Student: The target is a cupin domain-containing protein from Leisingera aquaemixtae.

Target sequence: MPQQGCVEVQNDQFGKEHPWHQHDTDETIVVLNGQLLFYWEGGEAICKSGDVIELPRGVRHGSKASFGDVQYLISFANVDFAR

Starting nanobody: EVQLVESGGGLVQPGGSLRLSCVGSGRLTDNHVLGWYRQAPGQEPEFLARIFPRDITIYADSVKGRFTISRDLAKSTVYLQMDYLKPEDTAVYYCNAIDIVTDTEAWGQGTQVTVSS

Predicted complex (target, then binder):
């Protein structure tokens, strides 16, 4: 069994921001409902339902629910089965 | 709570195909995110594919074009179609399910896939 969950659920209300941060694991973000402003040091994008964002470890980024409520999921590639 | 059981593993020659199945004892719904991982001896677990609500899918680069994840919610089952199998695909394959409403996670016990001549 993994010691880290393999998917994290985010339900951000309009205006919610997760400002500049980074992770020590590779992640993939999938937008399920709504639109998410996603930004990194090289630019920004508006991510819509069905969009997939590949996020390598160590990349500084942030996100904001700039266009209304948004639901997105964070999928982790690296899990540890040692339980 | 959902309990998961994988099946469909076995021995196959290089270039062959297998379809893995993962059946949930509880009902799998469109509120479940379903995925496949594998682990070879002495290796870290490797993400392969995930299917999200409304059939949004993602794949690891190592398997894009060869593996296809799908689901049949009426049968409470998620599948992994594996084509053009290579010896490097030898591993135990695990399915998992996350209920995005309750944020709970389940894993199967795994099924062995061996690709060898």
């Amino acid at each position: 069994m993994p010691q880290q969950g393999c998917v994290e659920v985010q339900n951000d209300q309009f205006g919610k921001e997760h400002p500049w941060h980074q992770h020590d694991t590779d992640e993939t973000i999938v937008v399920l409902n709504g639109q998410l402003l996603f930004y990194w040091e090289g630019g920004e994008a508006i991510c819509k339902s069905g969009d997939v964002i590949e996020l390598p470890r160590g990349v500084r980024h942030g996100s904001k629910a700039s266009f209304g409520d948004v639901q997105y999921l964070i999928s982790f590639a690296n899990v540890d089965f040692a339980r | 709570e959902v309990q998961l059981v994988e099946s469909g593993g076995g021995l196959v020659q290089p270039g062959g195909s297998l379809r893995l199945s993962c059946v949930g004892s509880g009902r799998l719904t469109d509120n479940h995110v379903l995925g496949w991982y594998r682990q070879a001896p002495g290796q870290e677990p490797e993400f392969l594919a995930r299917i999200f609500p409304r059939d949004i899918t993602i794949y690891a680069d190592s398997v894009k074009g060869r593996f296809t994840i799908s689901r049949d919610l009426a049968k409470s089952t998620v599948y992994l179609q594996m084509d053009y199998l290579k010896p490097e695909d030898t591993a135990v394959y695990y399915c998992n399910a996350i209920d995005i409403v309750t944020d709970t996670e389940a894993w199967g016990q795994g099924t062995q896939v061996t690709v060898s001549s």

Tutor: All the structures and binding outcomes we discuss are computed predictions rather than measurements.

Student: Numbering sequentially along each chain, the first variant has binder substitutions F52→V and I58→S, in the CDR2 loop. F52 rests on target V30 and L73, and I58 on target T28 and V52. Is it predicted to lose affinity?

Tutor: Yes, predicted affinity falls sharply, and no reliable bound arrangement emerges. Both side chains shrink, probably leaving a largely nonpolar patch on the target's strands poorly covered.

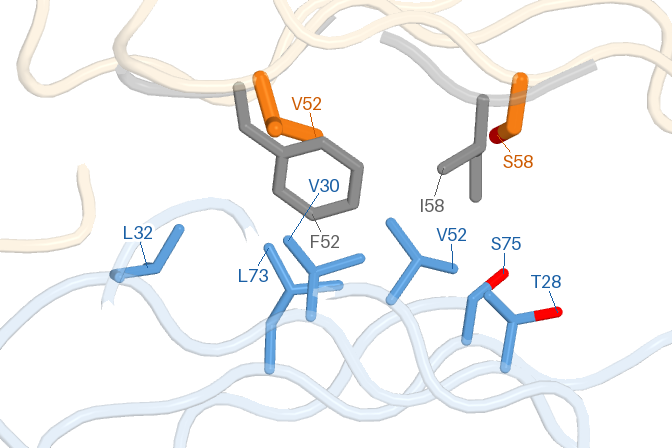
F52→V and I58→S near target T28, V30, V52 and L73, with old side chains gray, new ones orange and target residues blue. Throughout, dashed lines are the polar contacts of just the one model drawn; only those that persist from model to model count as bonds in the text.

Student: Next come F52→W and E105→S. F52 meets target V30 and L73, while E105, in CDR3, grazes target G5 and C6. How does this variant fare against the incumbent, our best design so far?

Tutor: It fares far worse in the prediction, with no dependable placement. Tryptophan may be too bulky for the phenylalanine's space, though its effect cannot be separated from the serine's.

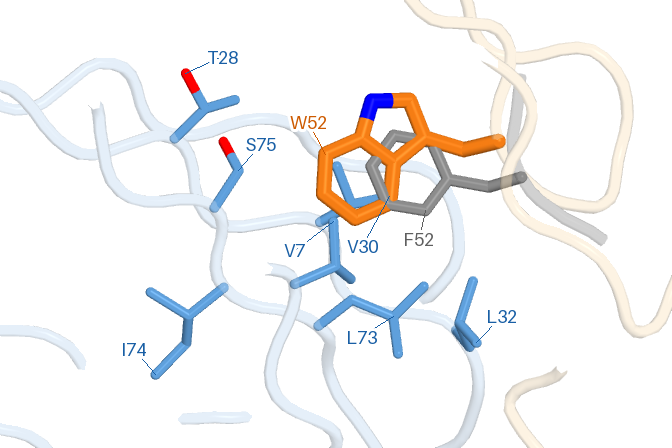
F52→W beside target V30, L73 and S75.

Student: Binder I56 covers target V30 and G50, and I58 covers target T28 and V52. Is binding gained or reduced with I56→V and I58→T?

Tutor: Predicted binding is greatly reduced, and the new contacts are uncertain. Both replacements keep the branched shape but are shorter, suggesting that nonpolar reach matters here.

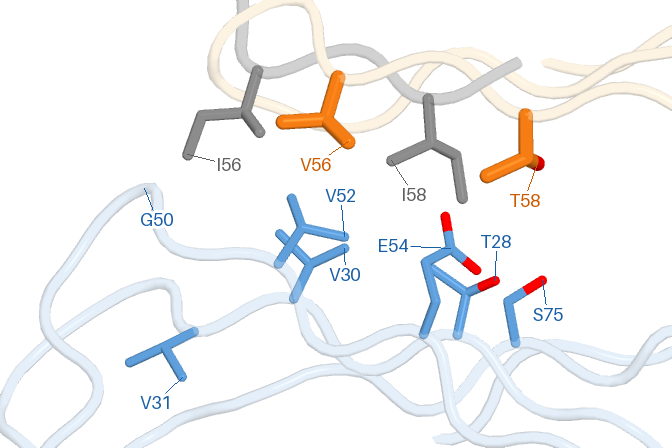
I56→V and I58→T near target T28, V30, G50 and V52.

Student: In CDR2, R50 touches target V7 and hydrogen-bonds to S75. Binder R54 lies against target L32, bonding to its backbone and to N33 and S49. Do R50→L and R54→L render the binder less effective?

Tutor: No, it is predicted to be about equally effective, so the starting design stays. The binder shifts: L50 still touches target V7, while L54 only brushes target S49 and G50. In the framework, Y37 trades its backbone hydrogen bond from target F76 to C6, Q39 bonds to the backbone of target M1, and Q39 and P45 leave target F81. The new contacts may offset the lost arginine bonds.

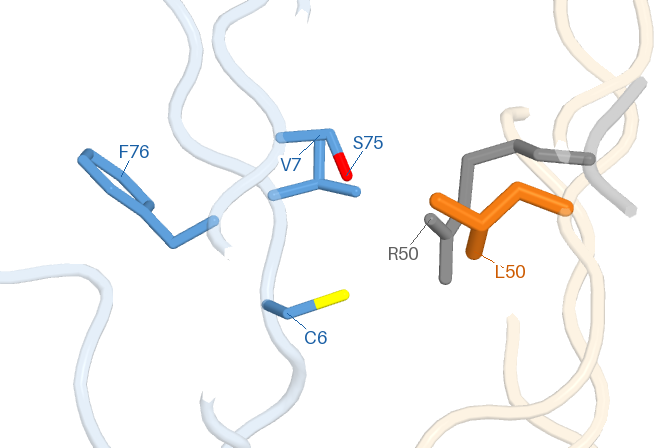
R50→L beside target V7, S75 and F76.

Student: F52→Y and I58→L change the residues over target V30 and L73, and target T28 and V52, respectively. True or false: the binder no longer binds as well as the incumbent.

Tutor: True, it is predicted to bind less well. Y52 keeps the ring's contacts and adds a hydrogen bond to target S75, but L58 loses target V52. Framework contacts with target F76, A77 and V79 also thin out, although others form with V7 and F81. The added bond apparently cannot make up for an altered fit.

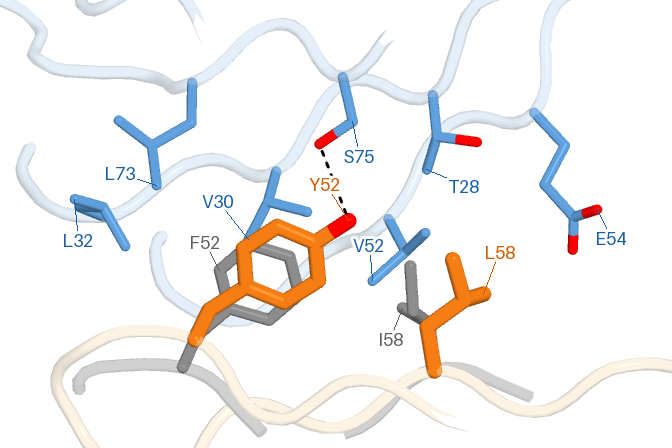
F52→Y and I58→L near target T28, V30, V52, L73 and S75.

Student: Binder P53 and R54 both lean on target L32, and R54 bonds to target L32, N33 and S49. Does the variant with P53→M and R54→T lose affinity?

Tutor: Yes, much of the predicted affinity is lost, and the complex is poorly defined. Since an earlier variant tolerates replacing R54, I suspect the loss of proline, whose rigid ring may shape CDR2.

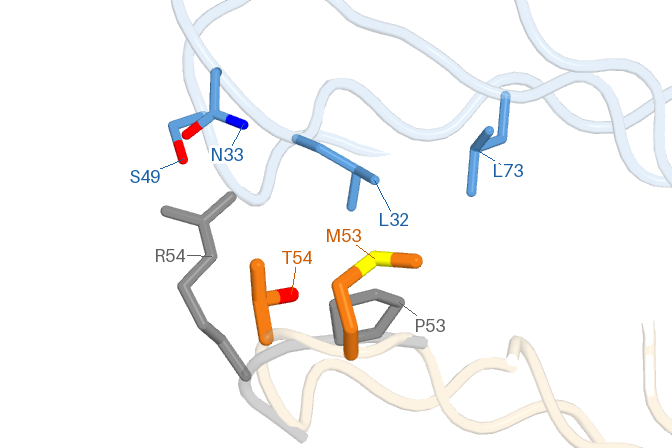
P53→M and R54→T, overlaid on the earlier design's pose, near target L32, N33 and S49.

Student: R50 meets target V7 and S75, and N96 in CDR3 just reaches target C6. Briefly, how does a variant with R50→S and N96→Q fare?

Tutor: Far worse than the incumbent, by prediction, with no trustworthy geometry. Serine may leave a gap that arginine or leucine fills, or the longer glutamine may crowd the interface.

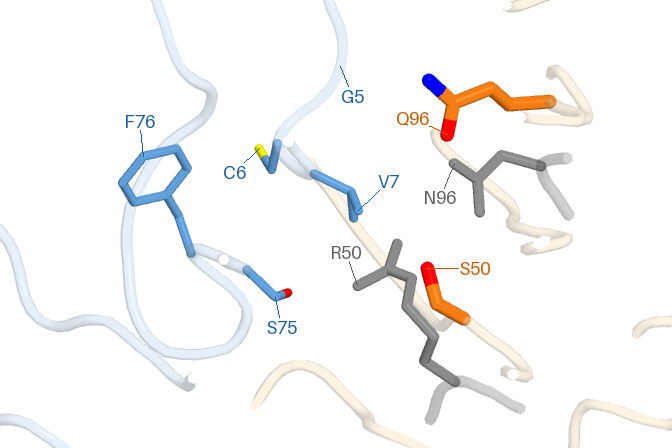
R50→S and N96→Q near target C6, V7 and S75.

Student: P53 sits against target L32, and E105 skims target G5 and C6. Is binding gained or reduced with P53→N and E105→P?

Tutor: Reduced, in the prediction. There are no reliable contacts to explain it, but removing one proline and adding another could reshape either loop.

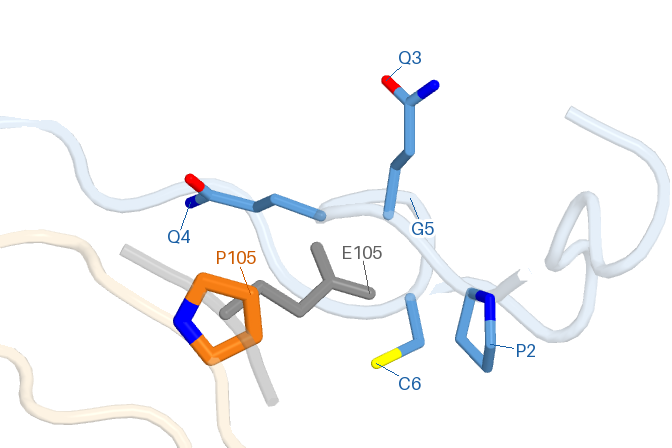
E105→P beside target Q3, Q4, G5 and C6.

Student: V33, in CDR1, lightly touches target V7 and L73, while R54 bonds to target L32, N33 and S49. Do V33→F and R54→G make binding less effective?

Tutor: Yes, modelled binding is much less effective, and the binder finds no clear position. Phenylalanine may not fit at 33, while glycine removes a side chain and may loosen CDR2.

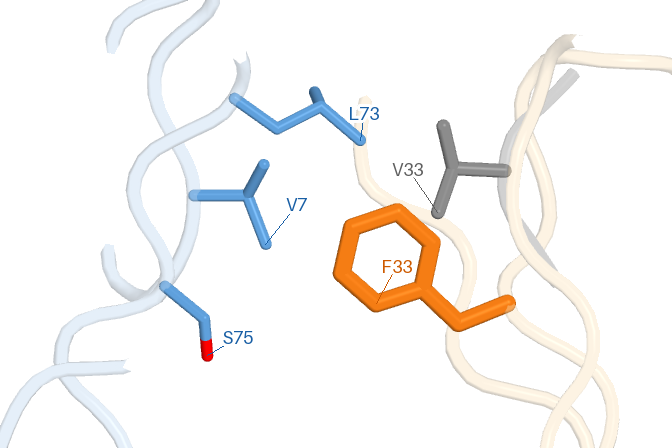
V33→F near target V7, L73 and S75.

Student: I56→T and I58→V replace the isoleucines covering target T28, V30, G50 and V52. True or false: this variant binds less well than the incumbent.

Tutor: True, it is expected to bind far less well, and its placement is unresolved. Shortening both residues fails whichever one takes the polar threonine, again suggesting that this patch needs fuller nonpolar cover.

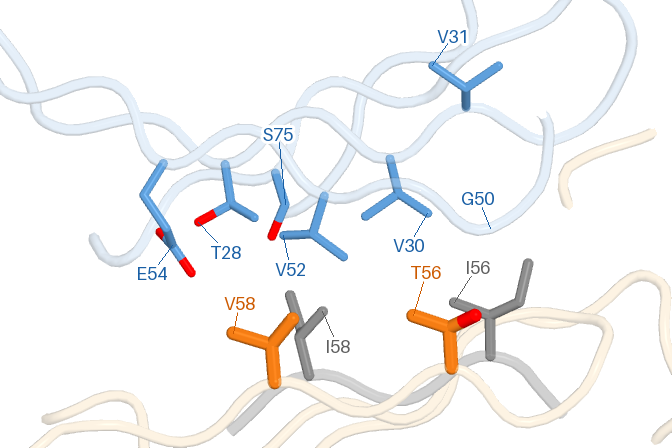
I56→T and I58→V near target T28, V30, G50 and V52.

Student: In CDR3, I100 contacts target V9 and L73, and E105 hardly reaches target G5 and C6. Does the variant with I100→Y and E105→F lose affinity?

Tutor: No, it gains predicted affinity and becomes the incumbent. Y100 keeps target V9 and L73 and adds L32, while F105 lies along target Q3, Q4 and G5. Binder Y37 and R50 gain hydrogen bonds to the backbones of target A77 and F76, respectively, though W107 leaves target F81. The broad rings probably bury more surface, but neither can take the credit alone.

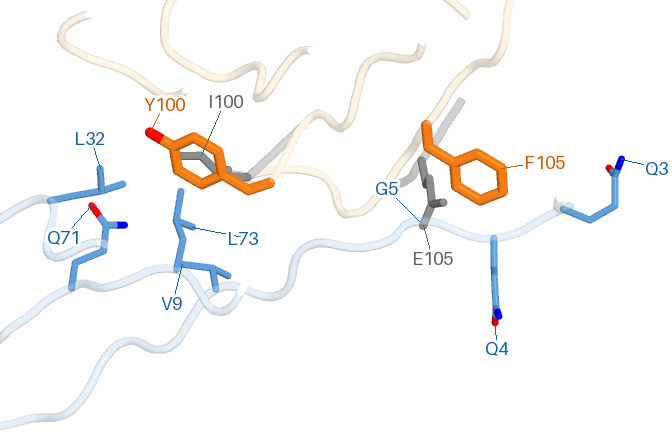
I100→Y and E105→F near target Q3, Q4, G5, V9, L32 and L73.

Student: V33 now rests on target V7, and I56 still covers target V30 and G50. How do V33→F and I56→L fare against the new incumbent?

Tutor: They are predicted to fare far worse, without a convincing complex. Both variants carrying F33 do badly, which hints at crowding, although each has another substitution that could be responsible.

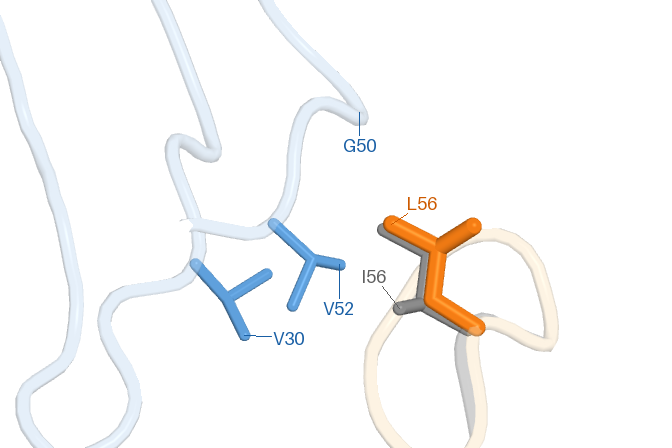
I56→L, overlaid on the earlier design's pose, near target V30, G50 and V52.

Student: L28 in CDR1 has no lasting target contact, and the incumbent's R54 bonds to the backbone of target L32. Is binding gained or reduced with L28→I and R54→K?

Tutor: Gained, according to the prediction, and both substitutions carry forward. K54 keeps that backbone bond and also bonds to target S49, while I28 makes no consistent contact. Lysine's compact charged tip may suit this polar edge, though an indirect effect of I28 remains possible.

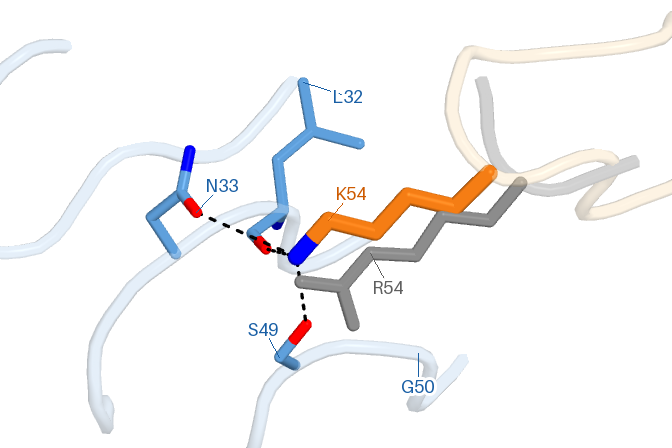
R54→K beside target L32, N33 and S49.

Student: P53 touches target L32, and F105 lines target Q3, Q4 and G5. Do P53→G and F105→Y render the binder less effective?

Tutor: Yes, far less effective in the prediction, with no settled binding mode. Every variant replacing P53 does worse, consistent with CDR2 needing its stiffness. Tyrosine's hydroxyl could also be unwelcome against the target's loop.

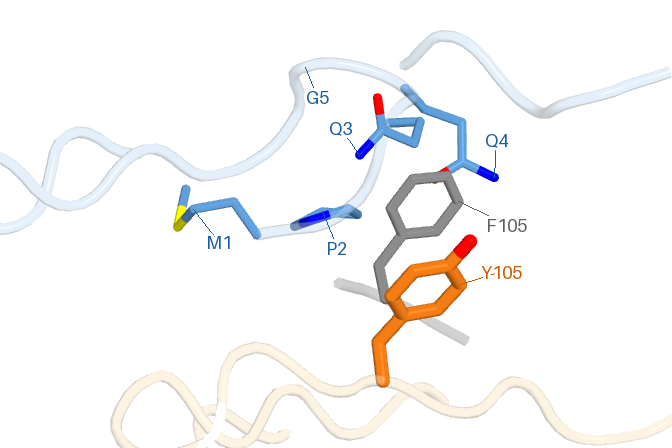
F105→Y beside target Q3, Q4 and G5.

Student: In CDR3, I98 contacts target C6 and V7, while D99 has no steady partner on the target. True or false: with I98→H and D99→N, binding falls below the incumbent's.

Tutor: False, predicted binding improves, and this variant takes over. H98 touches target G5 and V7 and hydrogen-bonds to the backbone of C6. Framework Y94 and W107 pick up target F81, and W107 also meets target C6, though R50 loses target V7. Histidine plausibly suits exposed backbone by offering both a flat ring and a polar nitrogen, but removing the charge at 99 may contribute.

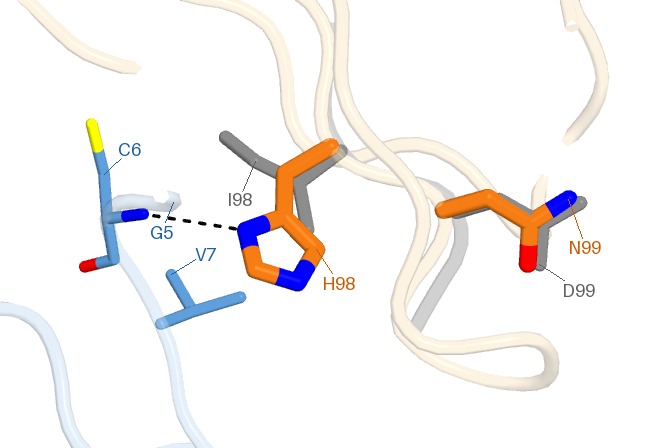
I98→H and D99→N near target G5, C6 and V7.

Student: F52 now sits against target V30, L73 and S75, and I56 against target V30 and G50. Does the variant with F52→M and I56→Y lose affinity?

Tutor: Yes, the computed loss is large, and its contacts cannot be assigned. Flexible methionine may be a poor substitute for a flat ring, and tyrosine may be too big at 56.

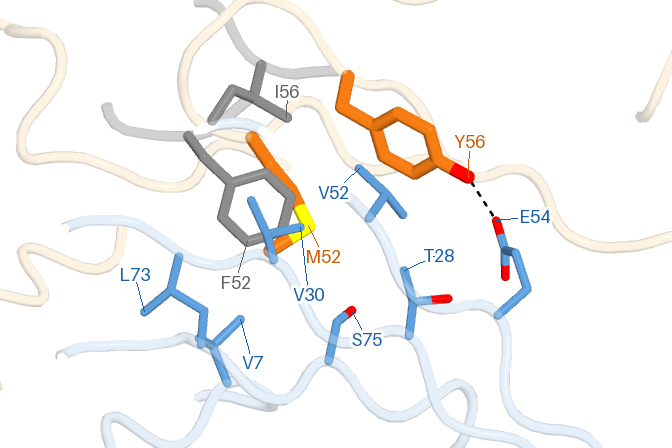
F52→M and I56→Y near target V30, V52, L73 and S75.

Student: Y100 spans target V9, L32 and L73, and F105 follows target Q3 to G5. How does a variant with Y100→L and F105→L compare with the incumbent?

Tutor: It is predicted to fare worse. L100 keeps target V9 and L73 but misses L32, and L105 touches target C6 instead of Q3 to G5. Binder Y37 also loses its bond to target F76. Being nonpolar seems insufficient without the rings' reach.

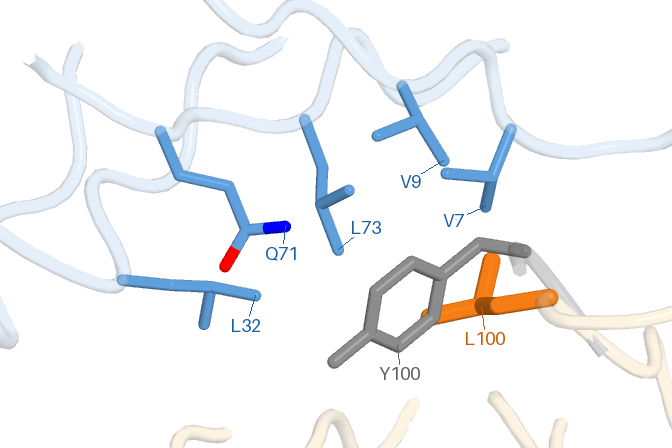
Y100→L beside target V9, L32 and L73.

Student: R50 now touches target C6 and bonds to S75 and the F76 backbone, while Y100 covers target V9, L32 and L73. Is binding gained or reduced with R50→K and Y100→F?

Tutor: Predicted binding is greatly reduced. Yet both new residues keep those contacts, and K50 adds a bond to the backbone of target C6. Binder Y37 does lose target A77, and W107 loses target C6, but the contacts do not readily explain so large a drop.

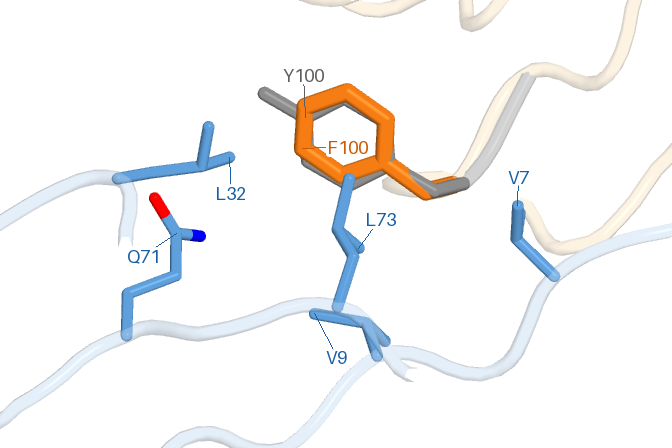
Y100→F beside target V9, L32 and L73.

Student: Which design is best overall?

Tutor: The incumbent carrying L28→I, R54→K, I98→H, D99→N, I100→Y and E105→F. It is predicted to bind far better than the start, with moderate confidence in its interface.

Final sequence: EVQLVESGGGLVQPGGSLRLSCVGSGRITDNHVLGWYRQAPGQEPEFLARIFPKDITIYADSVKGRFTISRDLAKSTVYLQMDYLKPEDTAVYYCNAHNYVTDTFAWGQGTQVTVSS

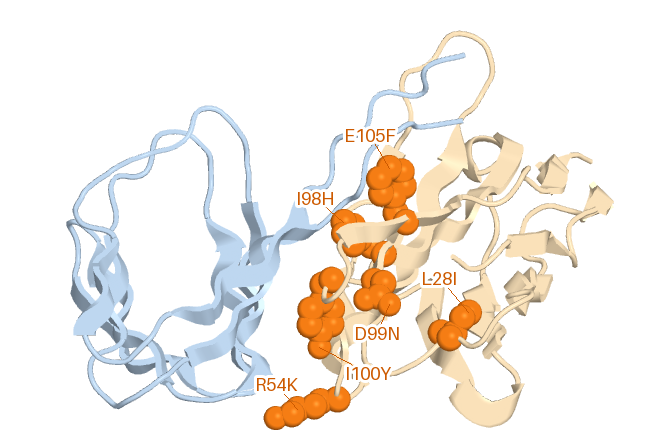
The final complex, with the target pale blue, the binder pale orange and side chains that differ from the start as orange spheres.

Student: What does this target want from a binder?

Tutor: The predictions favor closely fitted nonpolar cover of its strands: binder F52, I56 and I58 over target T28, V30, V52 and L73, and P53 against target L32. Around that patch, binder R50 and K54 supply hydrogen bonds, although a leucine pair does about as well as the original arginines.

In CDR3 they favor rings: Y100 across target V9, L32 and L73, F105 along target Q3 to G5, and H98 bonding to the backbone of target C6. Framework residues, including Y37, P45, F47 and W107, hold the target's stretch from F76 to F81.

They disfavor variants that shorten both CDR2 isoleucines, replace F52 or P53, put phenylalanine at 33, or swap the rings at 100 and 105 for leucine. Even the conservative pairing of R50→K and Y100→F does badly. Because the substitutions all come in pairs, each single-position preference remains an inference.